Tuning a minibinder against an Asp23/Gls24 family protein

The target is an Asp23/Gls24 family envelope stress response protein from a Chloroflexota bacterium, possibly one domain of it: MTDIRPQDTITIHPSVLLTTAERAATNVKGVSRMGNIPDVVVNLFRGHPQGNGVVLDLDKDKTVRIELYLVMMAGIDMVQTSKLVQQAVTRSIQDLVGMTVRAVNVHIEDVDYVSAEQPG

The starting design is a 65-residue minibinder: MSKRIYQLGPNIRLTIVRDGDIITLTLEVERDGERVRFTAIFREDSDSDKPLAILAQILYQALSQ

Predicted starting complex, target first:
């Protein structure tokens, strides 16, 4: 049972947050796929929820900072695409989970010239 | 531990944080009233230059707008 309490202890399973962010990001046109989280980042955020290109930093006041590791399609406007990613992820977390998003930081780890998995 | 802020354009800011051997670059671009943040995090001795090259490409695109 999902229990959403925006002003008290959060009982939302971290995997819900990770999956929500991943889905919102990859639904944006121009994003090829989630990227890998570099080893240095894994160590820096040791103990934080992370997986499949998403790292979460959860604060006590119902706020979250989100680190996204993305692979973009070639030939796209990276600034505009990343703007849309930040909007989509922020909206999804705030609307579906009721948390305040303090920051969404985008890491573009690679660029795909041909997307075999997500052509359209 | 150091923090340096570079205003690269009216709506473009680069922040460099060094904490030990960890370097965090945050490029903030304000576009159409929204703040877009791009971050690269790496160890000082890392050979992970690709995210840096991509961050530079993003900066170039932002400055061309």
């Amino acid at each position: 049972m999902t229990d959403i309490r925006p002003q008290d202890t959060i009982t939302i399973h971290p995997s819900v947050l990770l999956t929500t962010a991943e889905r919102a990001a990859t639904n944006v046109k121009g994003v090829s796929r989630m990227g890998n989280i570099p080893d240095v980042v894994v160590n820096l955020f040791r103990g934080h929820p992370q997986g499949n290109g998403v790292v979460l930093d959860l604060d006590k006041d119902k706020t979250v900072r989100i680190e996204l590791y993305l692979v973009m399609m070639a030939g796209i406007d990276m600034v505009q695409t990343s703007k849309l990613v930040q909007q989509a992820v922020t909206r999804s977390i705030q609307d579906l989970v009721g948390m305040t998003v303090r920051a969404v930081n985008v890491h573009i780890e690679d660029v795909d010239y041909v997307s075999a998995e997500q052509p359209g | 531990m150091s923090k340096r802020i570079y205003q690269l354009g009216p709506n473009i800011r680069l922040t460099i944080v060094r904490d030990g051997d960890i370097i965090t670059l945050t490029l903030e671009v304000e576009r159409d009233g929204e703040r877009v943040r791009f971050t690269a995090i790496f160890r000082e001795d890392s050979d992970s230059d690709k995210p840096l090259a991509i961050l530079a490409q993003i900066l170039y695109q932002a400055l061309s707008q």

The site on the target combines a helix, bearing Met78, Val79, Ser82, Lys83 and Gln86, with a strand running from Ala103 to Ile108 and residues around Asp110. The binder lays its fourth strand along that strand and brings its helix alongside. All structures and binding effects here are computed, not measured. Each step mutates the parent sequence, the best design so far, and is compared with it.

Problem: What happens on changing binder arginine 37 to glutamine, in the fourth strand, and lysine 50 to glutamine, in the helix?

Solution: The pair is predicted to be harmful, and the model cannot place the variant confidently. In the parent, Arg37 hydrogen-bonds to target Val106 through its backbone, which glutamine could also do, while Lys50 forms a salt bridge with target Asp110. Losing that charge pair is a plausible cause, though the mutations are not separated. The parent stays.

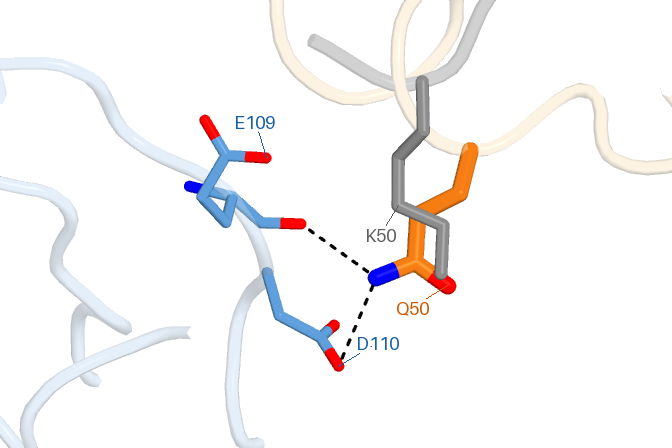
Lysine 50 to glutamine is shown near target Glu109 and Asp110, with the old side chain gray, the new one orange and target residues blue. These views use one predicted model apiece and draw its polar contacts as dashes; the description keeps to bonds found in a majority of the models.

Problem: How does the binder fare with isoleucine 58 to glycine, in its helix?

Solution: This is predicted to be very damaging, with no reliable pose, and is discarded. Ile58 rests against target Met78 and Ile108. Glycine probably leaves a hole between these hydrophobic side chains, and its flexibility may also weaken the helix.

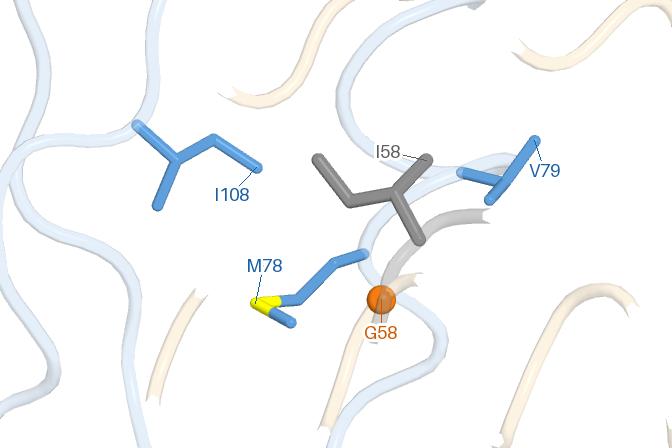
Isoleucine 58 to glycine is shown with target Met78, Val79 and Ile108.

Problem: What follows from glutamate 34 to asparagine and valine 36 to isoleucine, both in the binder's fourth strand?

Solution: Together they are predicted to be highly advantageous, and the variant becomes the parent sequence. The pose shifts. Glu34 hydrogen-bonded to target Gln87, whereas Asn34 lies against Gln86 and bonds to the Val104 backbone. Val36 touched target Ser82, Lys83 and Gln86, whereas Ile36 meets Val79, Ser82 and Ile108, more hydrophobic surroundings that should suit it. Either mutation may drive the gain. Elsewhere, binder Asp32 loses its salt bridge to target Lys83, and binder Arg31 now sits beside that lysine.

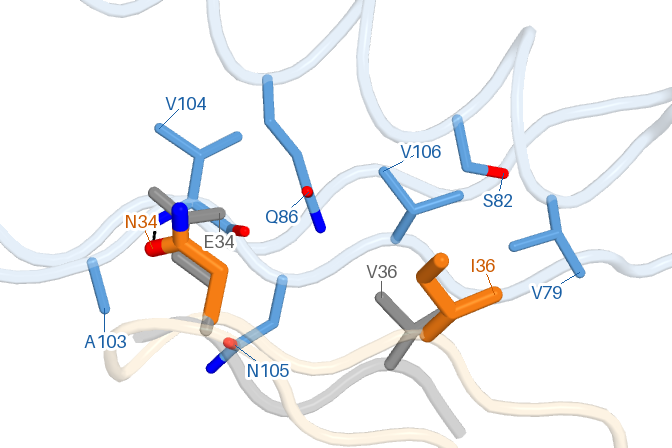
Glutamate 34 to asparagine and valine 36 to isoleucine are shown near target Val79, Ser82, Gln86 and Val104, with the old binder laid onto the new pose.

Problem: What about isoleucine 36 to valine, with alanine 62 to glycine in the binder's helix?

Solution: The combination is predicted to be harmful and is dropped. The shorter Val36 keeps target Ser82 and Ile108 but no longer reaches Val79, which position 62 only grazes in either form. Binder Gln65 also loses its hydrogen bond to target Lys83. Poorer packing, a looser helix or both could be responsible.

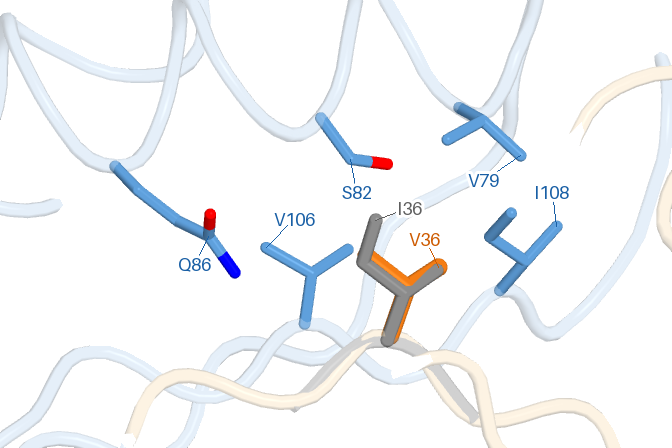
Isoleucine 36 to valine is shown with target Val79, Ser82 and Ile108.

Problem: How do isoleucine 36 to lysine and glutamine 65 to leucine, at the binder's C-terminus, affect the design?

Solution: They are predicted to be severely damaging, leaving the pose uncertain, so the parent stands. Lysine would bring a charge to where Ile36 meets target Val79 and Ile108. Leucine might mimic Gln65 in touching Val79, but cannot make its hydrogen bond to target Lys83. Both changes could contribute.

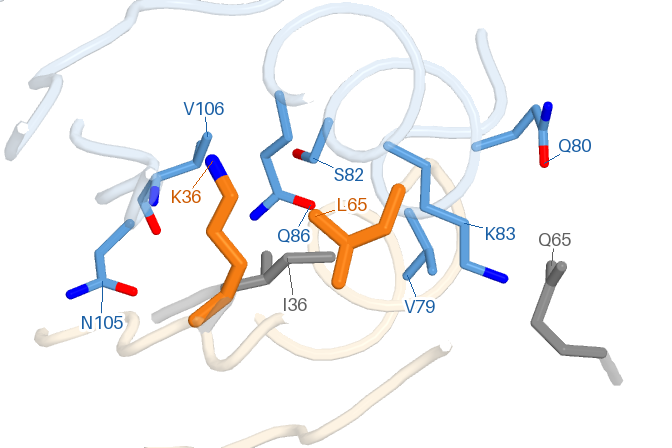
Isoleucine 36 to lysine and glutamine 65 to leucine are shown on the parent's pose, near target Val79, Ser82 and Lys83.

Problem: What is the effect of arginine 31 to glutamate, in the binder's third strand?

Solution: This mutation is predicted to be helpful and is carried forward. Arg31 held a positive charge against target Lys83, while Glu31 forms a salt bridge with it. Turning repulsion into attraction is the likely explanation. Binder Asn34 also gains packing against target Val104.

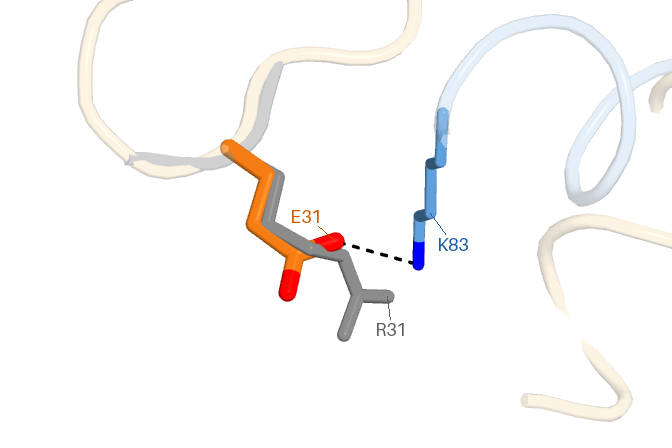
Arginine 31 to glutamate is shown with target Lys83.

Problem: What comes of alanine 40 to glutamine, in the binder's fourth strand, with glutamine 57 to glutamate, in its helix?

Solution: The pair is predicted to be strongly harmful and is not kept. Ala40 has no consistent target contact, and Gln40 merely brushes Glu109. Gln57 hydrogen-bonds to the backbone of target Ile76 and leans on Met78, while Glu57 loses the bond and most of that packing. Glutamate has no amide hydrogen to offer a backbone carbonyl, which may explain part of the loss.

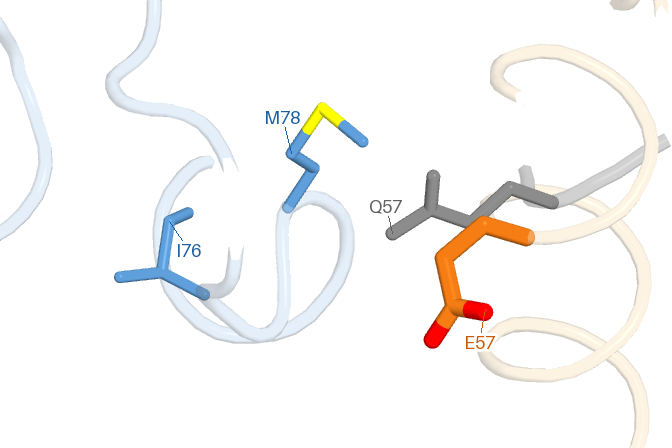
Glutamine 57 to glutamate is shown with target Ile76 and Met78.

Problem: How does the design respond to glutamate 31 to threonine and glutamine 61 to valine, the latter in the binder's helix?

Solution: The result is predicted to be very damaging, and the parent remains. Thr31 gives up the salt bridge and hardly reaches target Lys83. Gln61 hydrogen-bonds to the target backbone at Ile76, Met78 and Val79, where the target's helix begins, but nonpolar Val61 can only rest against Val79. Either loss of polar anchoring could matter.

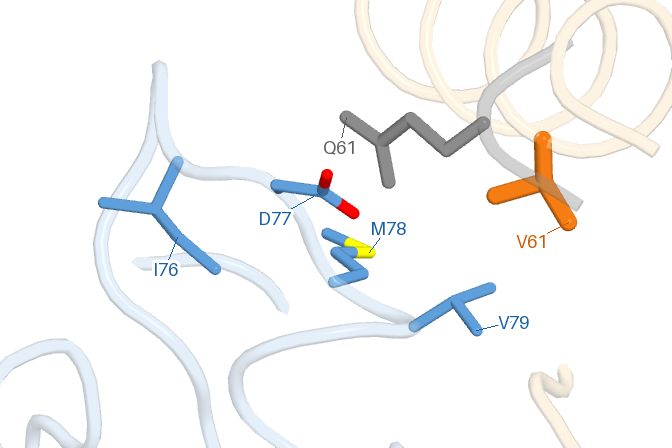
Glutamine 61 to valine is shown with target Ile76, Asp77, Met78 and Val79.

Problem: What does threonine 39 to serine do in the binder's fourth strand?

Solution: It is predicted to be harmless, with no clear gain, so threonine stays. Thr39 only skims target Ile108 and Ser39 makes no lasting contact, suggesting that the missing methyl group does little. Binder Arg37 picks up a hydrogen bond to target His107 and a salt bridge to Glu109, without evident benefit.

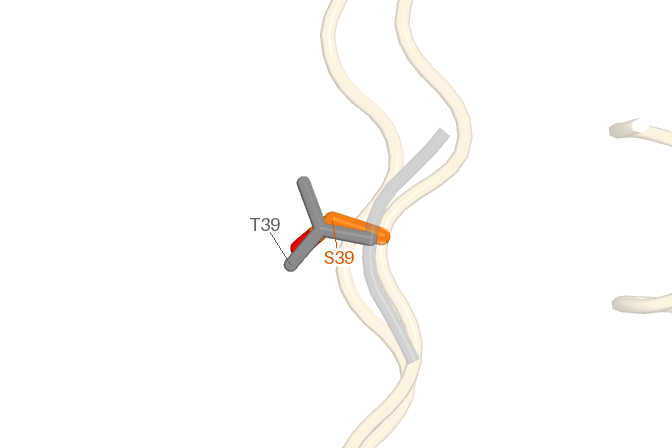
Threonine 39 to serine is shown, with no target residue close enough to draw.

Problem: What if the binder takes glutamate 31 to methionine together with glutamine 65 to arginine?

Solution: This is predicted to be highly damaging and is set aside. Met31 trades its salt bridge for packing against target Val79 and Lys83. Arg65 gives up the hydrogen bond to Lys83 but pairs with target Asp77 and bonds to Gln80, and binder Asp32 takes over pairing with Lys83. Meanwhile, binder Asn34, Ile36 and Lys50 lose target Val104, Ile108 and Tyr113, respectively. The new contacts apparently fail to repay these losses.

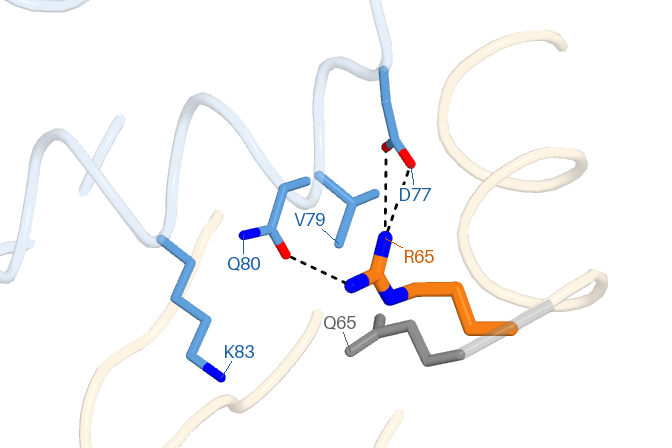
Glutamine 65 to arginine is shown with target Asp77, Val79, Gln80 and Lys83.

Problem: How do phenylalanine 38 to methionine, in the binder's fourth strand, and alanine 62 to isoleucine fare?

Solution: They are predicted to be very harmful, leaving the parent in place. The local contacts do not explain it: Met38 touches target Ile108 as Phe38 did, and Ile62 gains packing on Val79. However, binder Ile36 loses target Ile108, Gln57 loses Met78 and Asn34 loses Val104, so the altered shapes may disturb the wider fit.

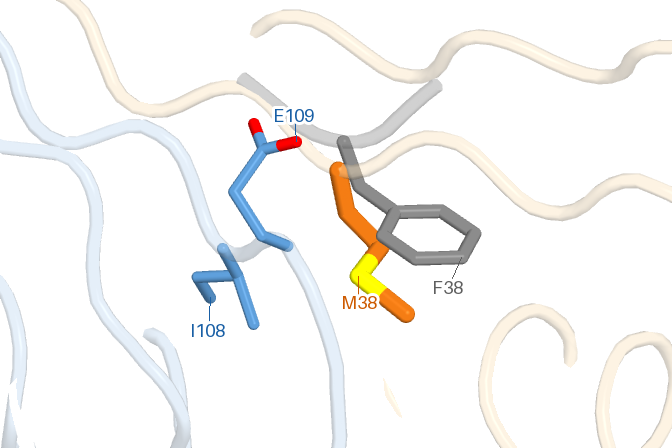
Phenylalanine 38 to methionine is shown with target Ile108 and Glu109.

Problem: What happens with binder isoleucine 36 to asparagine alone?

Solution: The mutation is predicted to be severely damaging, yields no trustworthy pose, and is rejected. Asparagine is not far from isoleucine in size, but its polar amide probably suits the space between target Val79, Ser82 and Ile108 poorly. As a single change, it gives direct evidence that this position matters in the model.

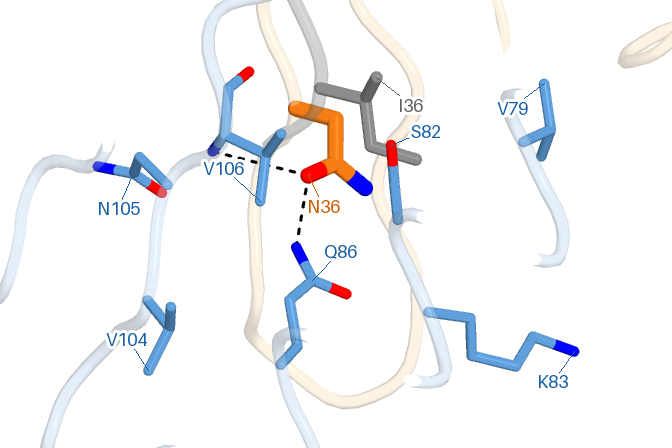
Isoleucine 36 to asparagine is shown with target Val79, Ser82, Gln86 and Val106.

Problem: What results from arginine 35 to glutamate, in the binder's fourth strand, with lysine 50 to arginine?

Solution: The pair is predicted to be tolerated but no better, so the parent is retained. Glu35 loses the salt bridge to target Glu67 yet keeps the backbone hydrogen bonds to Gln86, Asn105 and Val106. Arg50 preserves the contacts with target Asp110 and Tyr113 and adds a bond to the Val111 backbone. Position 35 may work mainly through its backbone, although a loss and a gain could be cancelling.

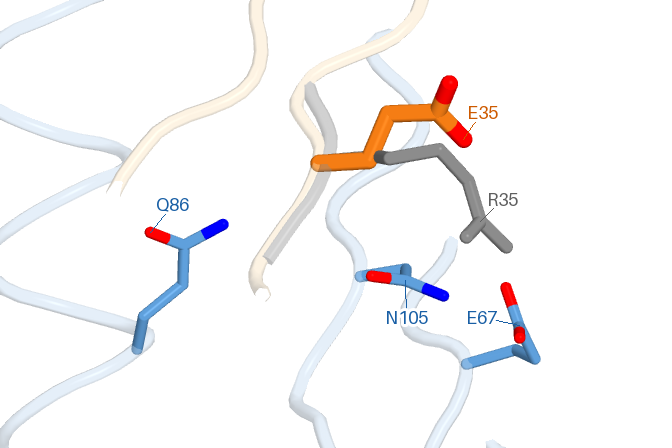
Arginine 35 to glutamate is shown with target Glu67, Gln86 and Asn105.

Problem: How does the binder handle isoleucine 36 to tryptophan plus isoleucine 58 to valine?

Solution: This variant is predicted to be strongly damaging, cannot be positioned with confidence, and is dropped. Both isoleucines touch target Ile108, with Ile36 also meeting Val79 and Ile58 meeting Met78. Tryptophan may overfill one space while valine underfills the other, so hydrophobicity alone seems insufficient.

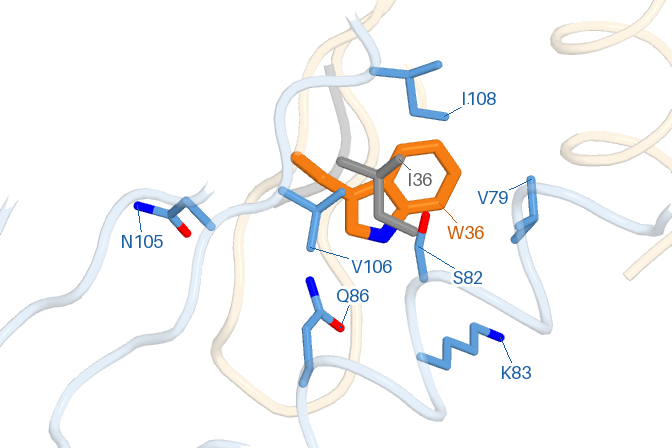
Isoleucine 36 to tryptophan is shown on the parent's pose, with target Val79, Ser82 and Ile108.

Problem: What about isoleucine 54 to valine and alanine 62 to methionine, both in the binder's helix?

Solution: Together they are predicted to be very harmful and are not adopted. Val54 keeps target Met78 but swaps Val111 for Tyr113, and Met62 presses on Val79. Binder Ile36 loses target Val79 and Ile108, and Lys50 loses its salt bridge to Asp110. The long methionine may crowd Ile36, but the shorter valine could also unsettle the fit.

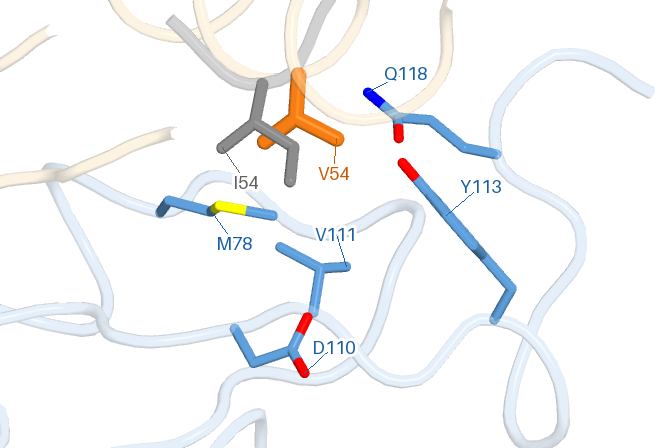
Isoleucine 54 to valine is shown with target Met78, Asp110, Val111 and Tyr113.

Problem: What does binder arginine 37 to tyrosine change?

Solution: It is predicted to be harmless, without improving on the parent, so arginine stays. Tyr37 keeps the backbone hydrogen bonds to target Val106 and Ile108 and the packing on His107, and adds contact with Asn105, while binder Asn34 loses Val104. Strand pairing appears to matter more here than side-chain charge.

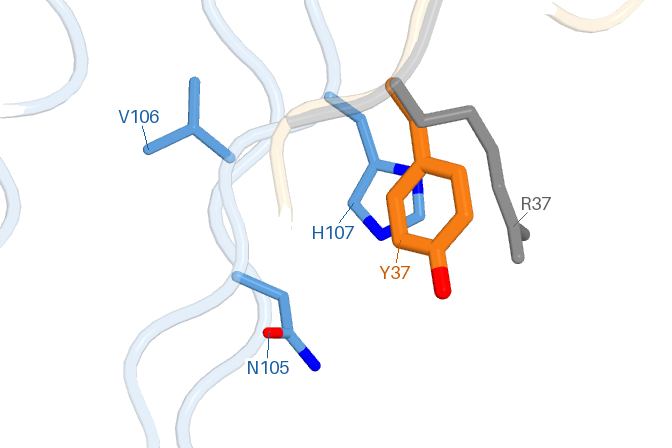
Arginine 37 to tyrosine is shown with target Asn105, Val106 and His107.

The best design carries arginine 31 to glutamate, glutamate 34 to asparagine and valine 36 to isoleucine. It is predicted to bind far better than the start, with a confidently modelled interface: MSKRIYQLGPNIRLTIVRDGDIITLTLEVEEDGNRIRFTAIFREDSDSDKPLAILAQILYQALSQ

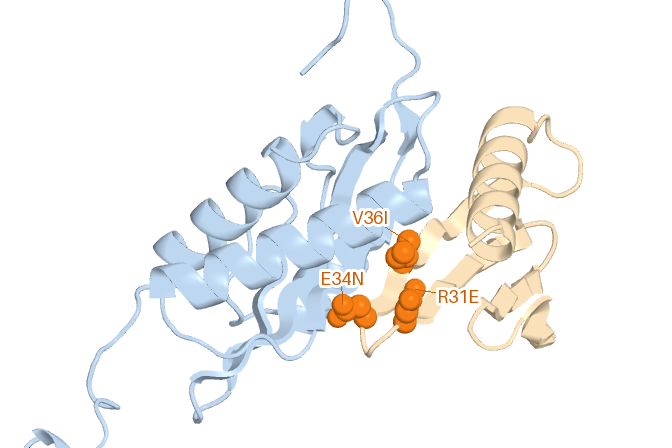
The final complex is shown with the target pale blue, the binder pale orange and the side chains that differ from the start as orange spheres.

For this target, the predictions favor a binder strand paired with target Val106 and Ile108 through the backbone at positions 35 and 37, where side chains have some freedom, as does position 39. They favor closely fitted hydrophobic residues against target Met78, Val79, Ile108 and Val111, most clearly isoleucine at binder positions 36 and 58, supported by Phe38 and Ile54.

Around this patch, the predictions favor a negative charge at binder position 31 facing target Lys83, and a positive one at 50 facing Asp110. The preferred design also uses amides: Asn34, Gln57 and Gln61 bond to the target backbone and Gln65 to Lys83, though none is tested alone. The changes to avoid are a positive charge at 31, a polar residue at 36 and glycine at 58. Resizing the hydrophobic residues or replacing Ala62 also fares poorly, but that evidence comes from paired mutations.